# Mutating an antibody Fv against SdhE

The target is the FAD assembly factor SdhE from Alphaproteobacteria.

Target sequence: MNATNALEIRRKRLMFRSAYRGMKELDLVIGAFSQAYVQGFDADALREYEAILDVPDSDLMDWLCGRSPVPAAMDTPTMRLLMNFDYVKTLR

Starting Fv, with VH and VL each numbered sequentially: VH: EVQLVESGGGLVQPGGSLRLSCAASGYTFSSSLEHWVRQAPGKGLEWVGMIYPSNGDTRFNPNFKDRFTISADTSKNTAYLQMNSLRAEDTAVYYCATSTTELGVIMYWGQGTLVTVSS VL: DIQMTQSPSSLSASVGDRVTITCKSSQSFYPYGNLKLFSAWYQQKPGKAPKLLIYWADTLESGVPSRFSGSGSGTDFTLTISSLQPEDFATYYCQQFEDGLWTFGQGTKVEIK

Folding the sequences together gives this model.
């Protein structure tokens, strides 16, 4: 598997993980985000994004809604892109 | 090796109930999506619903939500389909199948178990 | 509700023919909708469970012959068999995931003439 094929497989996997997380509200918002951006992510952005998707649903929802601040360790360019996505801004 | 074995099918009268089981092995059951898909004789595939055993989330084809429930027992690697108020049109082979949260595609299927609803 | 409509419902073809089966999904509810990404194709022979052929619209499952290919544009998805073989006599189903629902098309029966 060459490096380009590996990145494309990783993008597709993260897009499904975005579309089904097991919580309907996050499925919609994160799914829409992934369709807008993930195909354009380079390896660094994909790594940052996978770390976001590994966050428990309740913590992620609290950050997106503004009930809790994004921890400094998660304050990456990809997290900022997510926080500024139109659908995410409507949660606050 | 991934294996899915359905059981519990049989003959039941209209209005009756039946519980199907799907014993799973060869993969991480709790972190996969467990599906039920049925096929009436001579007809196409019809998705019934799924469960994500890790958090208990279930999703259903709207046509089945009120009469069917799906559950899982992670200690036994087994998914269940509880069917109530059965009708003749529920006669079908019932497959269990699995997908992962990484791929989402239904990849592995059991051999199916026949449910016949008849007087 | 997501609806998947396959065409044709059945077809007859000769060994060596190129066969194309199409599937249409209902309009996506996602604002940036890409329904083709989560589509799949299955082959089913009489008395057997379905077998995955294509997933993510165009990714060939391991062990599936290269004569099978998938593509999609918007809500339209196709399965192509480039040179039909005798073992390809079967019923084919498309499947789509969207909004927490997995939906199958009604099936296309391929008969060898």
């Amino acid at each position: 598997m060459n490096a380009t094929n590996a990145l494309e497989i990783r993008r597709k996997r993260l897009m499904f993980r975005s579309a089904y997380r097991g919580m309907k509200e996050l499925d919609l918002v994160i799914g829409a985000f992934s369709q807008a951006y993930v195909q354009g992510f380079d390896a660094d952005a994909l790594r940052e994004y996978e770390a976001i998707l590994d966050v428990p649903d309740s913590d992620l929802m609290d950050w997106l809604c503004g009930r809790s601040p994004v921890p400094a360790a998660m304050d990456t360019p990809t997290m900022r892109l997510l926080m500024n996505f139109d659908y995410v801004k409507t949660l606050r | 090796e991934v294996q899915l074995v359905e059981s519990g099918g049989g003959l039941v009268q209209p209005g009756g109930s039946l519980r199907l089981s799907c014993a799973a092995s060869g993969y991480t059951f709790s972190s996969s999506l467990e599906h039920w898909v049925r096929q009436a004789p001579g007809k196409g595939l019809e998705w019934v619903g799924m469960i994500y055993p890790s958090n208990g989330d279930t999703r259903f084809n709207p046509n089945f939500k009120d009469r069917f429930t799906i559950s899982a027992d992670t200690s036994k690697n087994t998914a269940y389909l509880q069917m109530n108020s059965l009708r003749a049109e529920d006669t079908a082979v019932y497959y269990c199948a699995t997908s992962t949260t990484e791929l989402g595609v239904i990849m592995y299927w059991g051999q199916g178990t026949l449910v016949t609803v008849s007087s | 509700d997501i609806q998947m409509t396959q065409s044709p419902s059945s077809l007859s073809a000769s060994v060596g023919d190129r066969v194309t089966i199409t599937c249409k999904s209902s309009q996506s509810f996602y604002p940036y909708g890409n329904l083709k990404l989560f589509s799949a194709w299955y082959q089913q022979k009489p008395g057997k469970a379905p077998k995955l052929l294509i997933y993510w619209a165009d990714t060939l499952e391991s062990g599936v012959p290269s004569r099978f290919s998938g593509s999609g544009s918007g809500t339209d998805f196709t399965l192509t068999i480039s040179s039909l073989q005798p073992e390809d006599f079967a019923t084919y189903y498309c499947q789509q995931f969207e909004d927490g629902l997995w939906t199958f098309g009604q099936g296309t029966k391929v008969e060898i003439k």

All structures and effects on binding described here are computed predictions, not measurements.

## Round 1

VH Asn55→Gln + VL Tyr32→Leu leaves predicted binding about the same, so the parent sequence stays. VL Tyr32 lies against target Ala32, Ala36 and Phe85, whereas leucine only grazes Gln35 and Ala36. VH Gln55 gives up the asparagine's faint contact with target Arg21 and Gly22. VH Thr101 and VL Pro31 also lose their packing, so these contacts appear to contribute little.

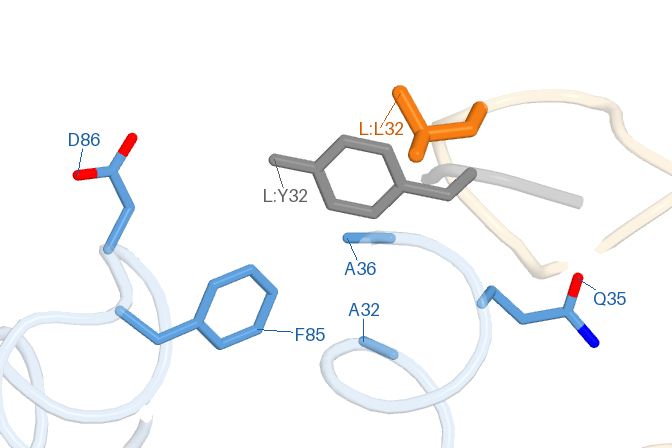
VL Tyr32→Leu near target Ala32, Gln35, Ala36 and Phe85, with the old side chain gray, the new one orange and the target's residues blue. Dashes in these pictures mark polar contacts in a single prediction; the discussion ignores those that don't recur across predictions.

## Round 2

VH Tyr52→Phe + VH Asp57→Ser + VL Phe38→Tyr scores far below the parent sequence and is dropped. In the parent, VH Tyr52 rests on target Tyr20, to which VH Asp57 hydrogen-bonds, while VL Phe38 covers target Met15, Phe16 and Ala19. The variant cannot be placed reliably. Serine may be too short for the hydrogen bond, or the new hydroxyl at VL 38 may suit that nonpolar patch poorly.

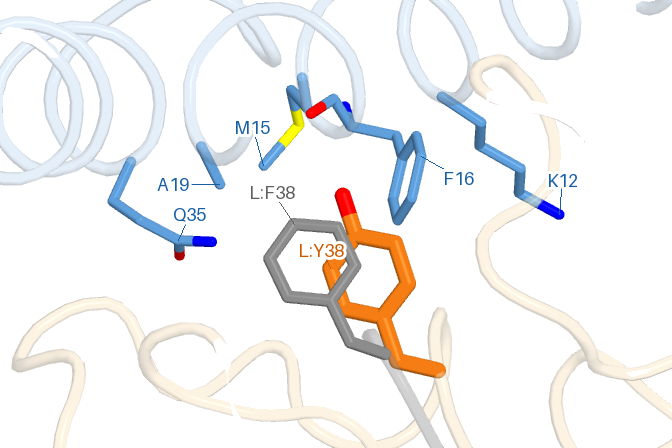
VL Phe38→Tyr beside target Met15, Phe16 and Ala19.

## Round 3

VH Ser31→Thr + VL Pro31→Lys is computed to be roughly neutral and is not kept. Neither side chain at VH 31 engages the target steadily. VL Pro31 sits against target Tyr87, and lysine loses that contact without evident cost, which again suggests it is dispensable.

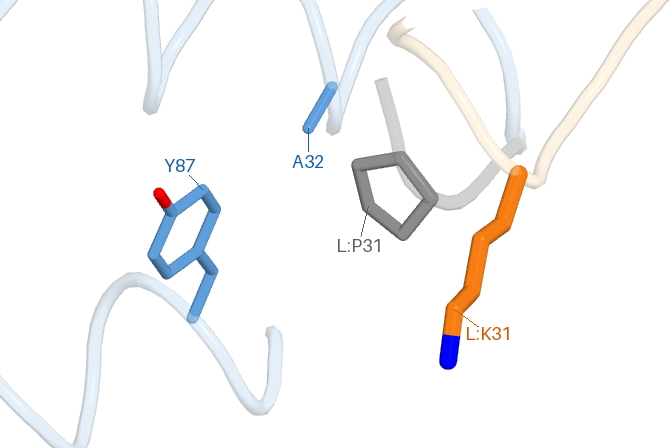
VL Pro31→Lys with target Ala32 and Tyr87.

## Round 4

VH Ser30→Thr + VL Leu35→Pro + VL Phe97→Tyr is predicted to strengthen binding and becomes the parent sequence. VL Tyr97 preserves the ring's packing against target Phe16 and Ala19 and adds a hydrogen bond to the Ala19 backbone. VL Trp56 also gains a backbone hydrogen bond with target Lys12. The added hydroxyl is an attractive explanation, since it offers a polar contact without sacrificing the ring. The other two positions have no lasting target contact before or after, though they could contribute indirectly, for example if proline stiffens CDR-L1.

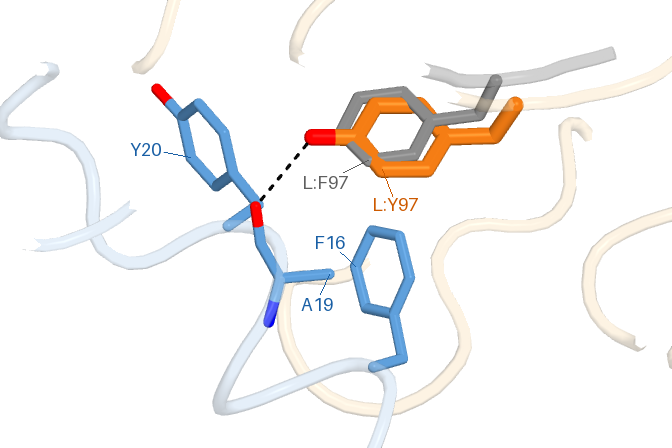
VL Phe97→Tyr next to target Phe16, Ala19 and Tyr20.

## Round 5

With VH Asp57→Asn + VH Gly104→Ser + VL Phe29→Val, the modelled interface deteriorates sharply, and the parent sequence stands. No dependable complex emerges to show why. Asparagine removes the charge from the VH 57 group that hydrogen-bonds to target Tyr20, and serine adds bulk where VH Gly104 skims target Phe16. VL Phe29 has no stable target contact but may support its own loop.

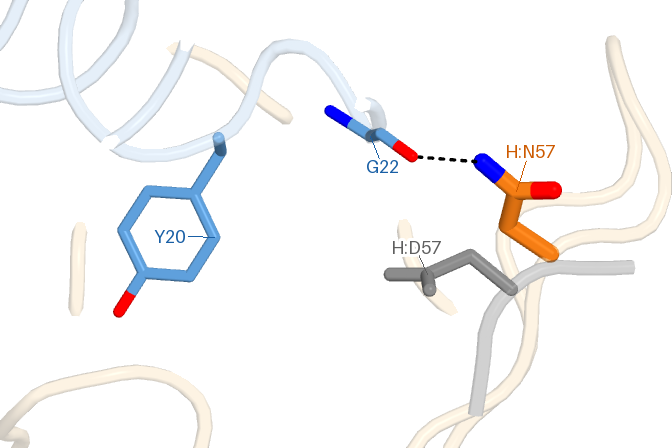
VH Asp57→Asn with target Tyr20 and Gly22.

## Round 6

VH Thr101→Val + VH Glu102→Leu + VL Thr59→Val is computed to be highly unfavorable and is discarded. In the parent, VH Thr101 meets target Tyr20, VH Glu102 forms a salt bridge with target Arg17, and VL Thr59 just reaches target Lys12. The variant's orientation is uncertain, but leucine cannot pair with arginine as glutamate does, a plausible cost on this basic helix.

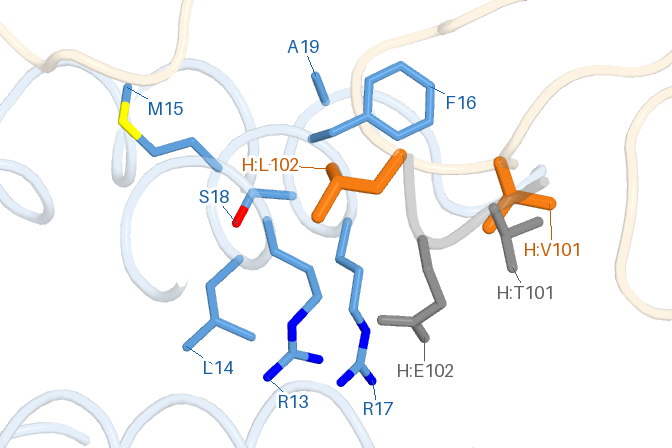
VH Glu102→Leu + VH Thr101→Val, overlaid on the parent's pose near target Arg13, Phe16 and Arg17.

## Round 7

The VL Phe29→Ile + VL Tyr30→Ser variant is expected to be a much weaker binder and is set aside. VL Tyr30 lay against target Leu28 and Gln35 at the start, but neither mutated residue holds a steady contact in the current parent, and the variant has no reliable placement. The contacts do not explain the loss; a change in CDR-L1 shape might.

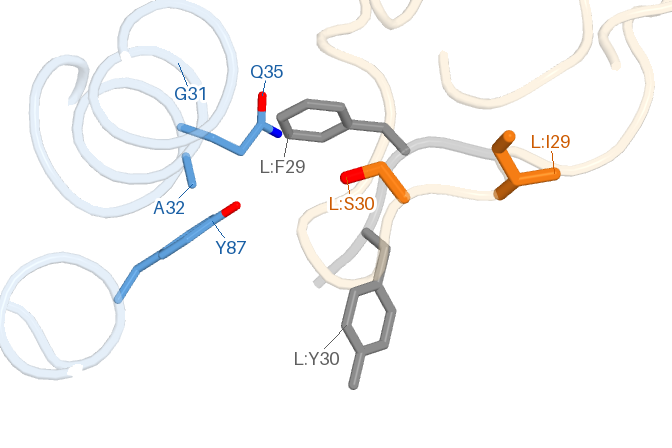
VL Tyr30→Ser + VL Phe29→Ile near target Ala32, Gln35 and Tyr87.

## Round 8

VH Thr58→Val + VH Val105→Ala scores above the parent sequence, and both mutations are carried forward. Neither position touches the target consistently before or after, so the effect is presumably indirect. VL Trp56 now reaches target Ile9, and VL Trp102 regains its starting contact with target Phe16. Meanwhile, VH Thr101 leaves target Tyr20 and VL Trp56 loses its backbone hydrogen bond. The loops may be settling in a way that favors tryptophan packing.

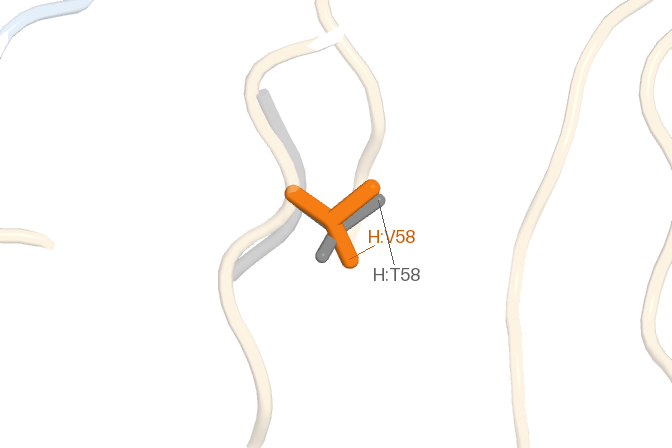
VH Thr58→Val, with no target residue near enough to draw.

## Round 9

VH Asp57→Met + VH Glu102→Trp + VL Tyr97→Trp is predicted to weaken binding greatly and is rejected. Each original side chain has a polar partner: VH Asp57 bonds to target Tyr20, VH Glu102 now pairs with target Arg13, and VL Tyr97 bonds to the target Ala19 backbone. The larger, more hydrophobic replacements probably cannot reproduce these interactions, although the variant's binding geometry is unresolved.

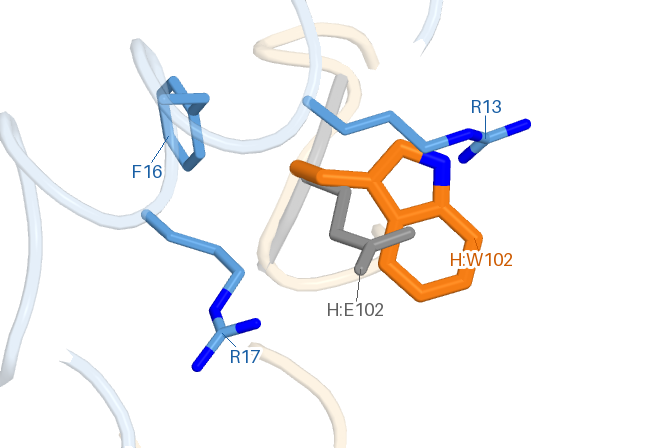
VH Glu102→Trp, superimposed on the parent's pose beside target Arg13, Phe16 and Arg17.

## Round 10

VH Leu103→Asn + VH Gly104→Tyr + VL Tyr97→Phe scores far below the parent sequence, which is retained. Both VH residues lightly touch target Phe16 in the parent, and no convincing complex forms for the variant. Reverting VL 97 removes its hydroxyl, but the starting design accommodated phenylalanine there. I therefore suspect the CDR-H3 changes too, particularly a tyrosine ring in a glycine's space.

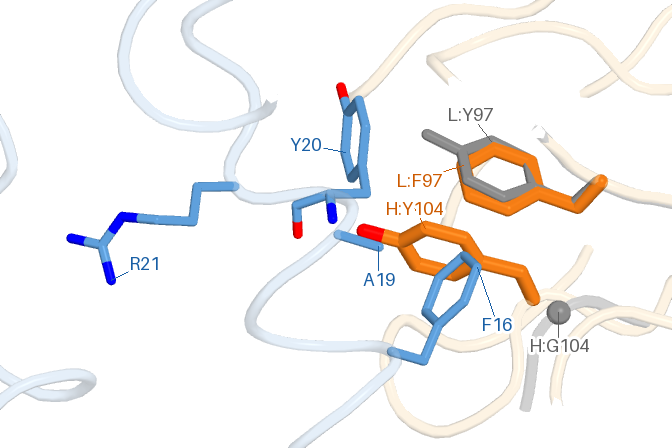
VL Tyr97→Phe + VH Gly104→Tyr, laid onto the parent's pose with target Phe16, Ala19 and Tyr20.

## Round 11

VL Gly33→Leu + VL Asp99→Thr is computed to be strongly unfavorable and goes no further. VL Gly33 only brushes target Gln35, as VL Asp99 does target Leu28. Such marginal contacts do not account for the variant's failure to settle on the target. Glycine may permit a loop conformation that leucine resists.

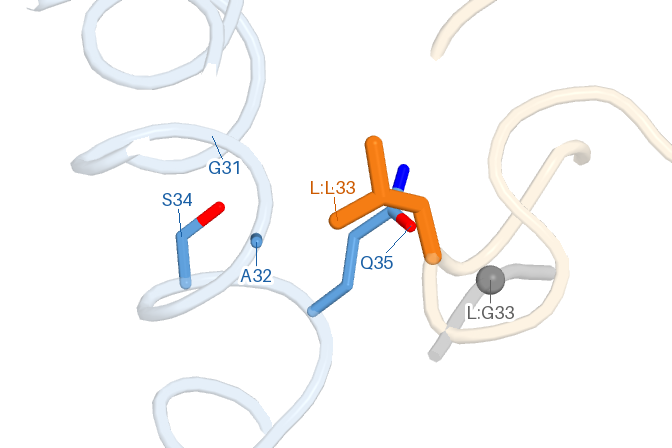
VL Gly33→Leu, overlaid on the parent's pose near target Ala32, Ser34 and Gln35.

## Round 12

After VH Asp57→Glu + VL Asp99→Glu + VL Trp102→Asn, the modelled interface deteriorates severely, so the parent sequence remains. The variant's placement is undetermined. Glutamate keeps the charge at VH 57, but its extra methylene could misalign the hydrogen bond to target Tyr20. Equally, asparagine lacks the broad ring that VL Trp102 presents to target Phe16. VL 99, at the fringe near target Leu28, seems a less likely cause.

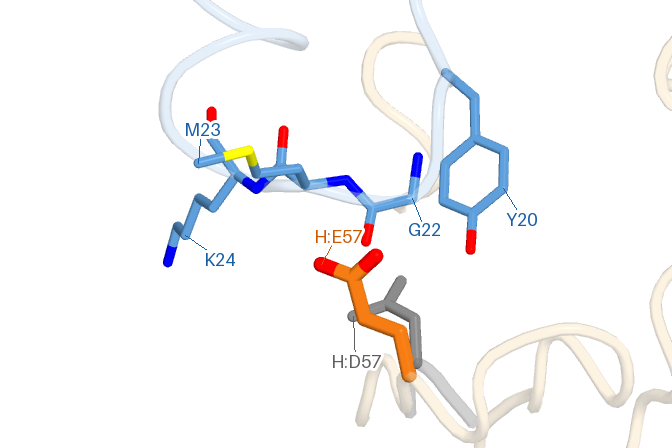
VH Asp57→Glu, laid onto the parent's pose beside target Tyr20, Gly22 and Lys24.

## Round 13

VL Leu37→Ala + VL Phe38→Ile + VL Trp56→Val is expected to give a far weaker binder and is dropped. Together the original side chains cover the target helix at Ile9, Lys12, Arg13, Met15, Phe16 and Ala19. Shrinking all three probably strips away much of that cover, consistent with the lack of a well-defined complex.

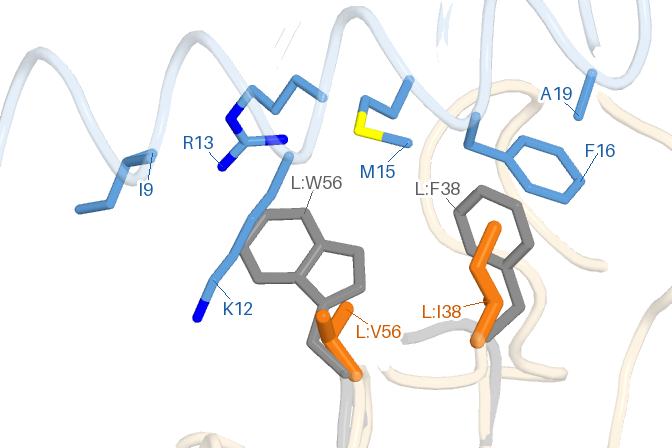
VL Trp56→Val + VL Phe38→Ile, superimposed on the parent's pose along target Ile9, Lys12, Met15 and Phe16.

## Round 14

VH Arg59→Asn + VL Trp56→Phe + VL Asp99→Glu is predicted to weaken binding markedly and is not kept. VH Asn59 loses the salt bridge to target Asp27 and hardly reaches Tyr20. VL Phe56 holds target Lys12 and Arg13, adding a backbone hydrogen bond to Lys12, but misses Ile9. VL 99 stays peripheral. Elsewhere, VH Met50, VH Asn55 and VL Phe38 lose contacts with target Tyr20, Gly22 and Ala19, respectively. New packing by VH Leu103 and VL Tyr32 apparently cannot offset this loosening.

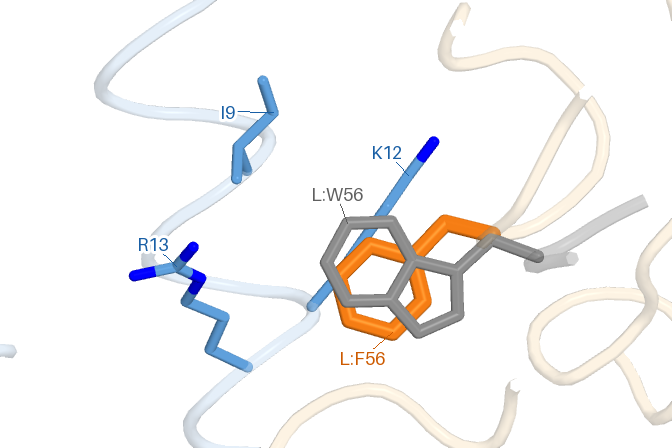
VL Trp56→Phe with target Ile9, Lys12 and Arg13.

## Round 15

With VH Ser31→Thr + VH Thr101→Arg + VL Tyr30→Ser, the modelled interface improves, giving a new parent sequence. VH Thr101 only skimmed target Phe16 and Arg17. Arginine lies against target Tyr20 and makes a backbone-to-backbone hydrogen bond with Arg17, gains that may outweigh the closeness of the two positive charges. VH 31 still has no steady contact, VL Ser30 grazes target Gln35, and VL Tyr32 lets go of target Ala36.

The arginine is the likeliest contributor, though it is not tested alone. Tolerance of VL Ser30 here also shifts suspicion for round 7 toward the loss of VL Phe29.

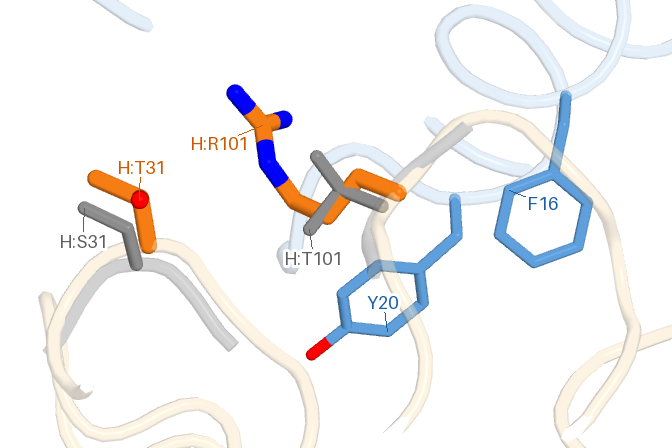
VH Thr101→Arg + VH Ser31→Thr with target Phe16 and Tyr20.

## Round 16

VH Tyr52→Val + VL Phe38→Asn + VL Tyr97→Phe scores far below the new parent sequence and is discarded. The first two mutations take aromatic rings away from target Tyr20 and from the Met15, Phe16 and Ala19 patch, and no trustworthy complex results. In this parent, VL Tyr97 contacts target Phe16 without a steady hydrogen bond, so the lost rings seem more important than the lost hydroxyl.

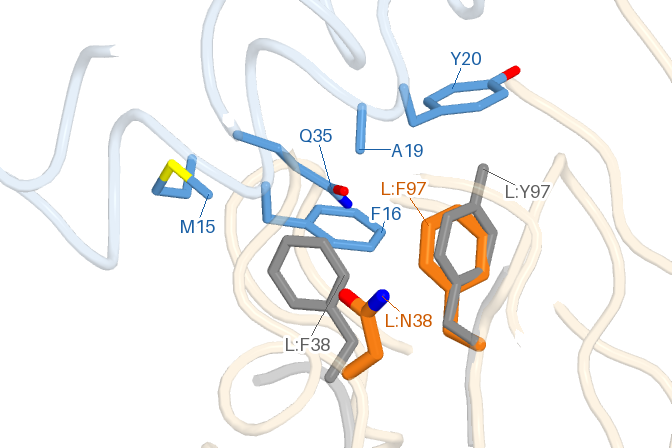
VL Phe38→Asn + VL Tyr97→Phe, overlaid on the parent's pose near target Met15, Phe16 and Ala19.

## Round 17

VH Leu33→Phe + VH Gly104→Asp + VL Tyr97→His is computed to be very unfavorable, leaving the parent sequence in place. VH Leu33 fits against target Tyr20, where phenylalanine may be too large. The other mutations put a charge and a more polar ring beside the hydrophobic target Phe16. With the variant's position uncertain, any of these could be responsible.

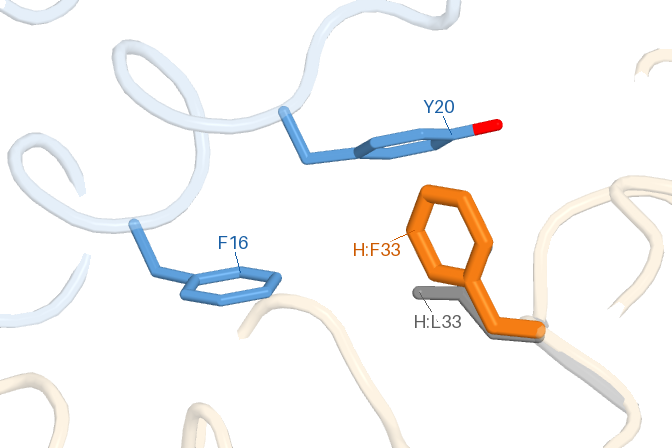
VH Leu33→Phe, laid onto the parent's pose beside target Phe16 and Tyr20.

## The final design

The best design comes from round 15 and is expected to be a far stronger binder than the start. It carries VH Ser30→Thr + Ser31→Thr + Thr58→Val + Thr101→Arg + Val105→Ala, and VL Tyr30→Ser + Leu35→Pro + Phe97→Tyr.

Final sequence: VH: EVQLVESGGGLVQPGGSLRLSCAASGYTFTTSLEHWVRQAPGKGLEWVGMIYPSNGDVRFNPNFKDRFTISADTSKNTAYLQMNSLRAEDTAVYYCATSTRELGAIMYWGQGTLVTVSS VL: DIQMTQSPSSLSASVGDRVTITCKSSQSFSPYGNPKLFSAWYQQKPGKAPKLLIYWADTLESGVPSRFSGSGSGTDFTLTISSLQPEDFATYYCQQYEDGLWTFGQGTKVEIK

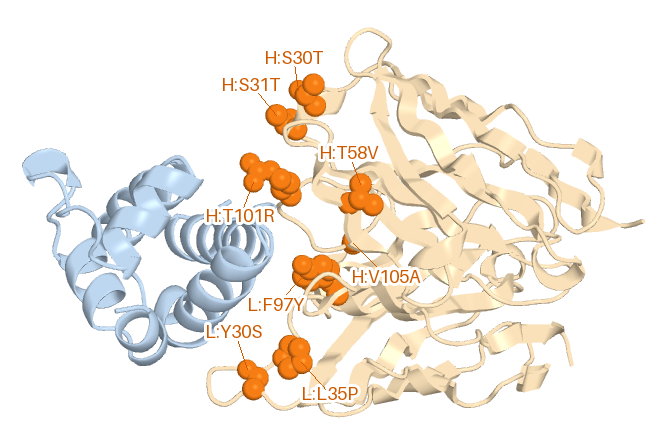
The final complex, with the target pale blue, the binder pale orange and side chains that differ from the start as orange spheres.

## What SdhE wants from a binder

The predictions favor enclosing two target rings. Tyr20 takes hydrophobic packing from VH Leu33, Met50 and Tyr52, the long side chains of VH Arg59 and Arg101, and a hydrogen bond from VH Asp57. Phe16 and its helix take large, mostly aromatic side chains: VL Leu37, Phe38, Trp56, Tyr97 and Trp102. Around these, the favored design pairs VH Arg59 with target Asp27, VH Glu102 with target Arg13, and VL Asp58 with target Lys12.

The predictions disfavor variants that shrink these aromatics, remove the VH salt bridges, replace VH Asp57 or VL Phe29, or enlarge VH Gly104 or VL Gly33, although each warning rests on combined mutations. They favor keeping the core, adding compatible contacts as at VL 97 and VH 101, and varying tolerant outlying positions such as VH 30, 31 and 58.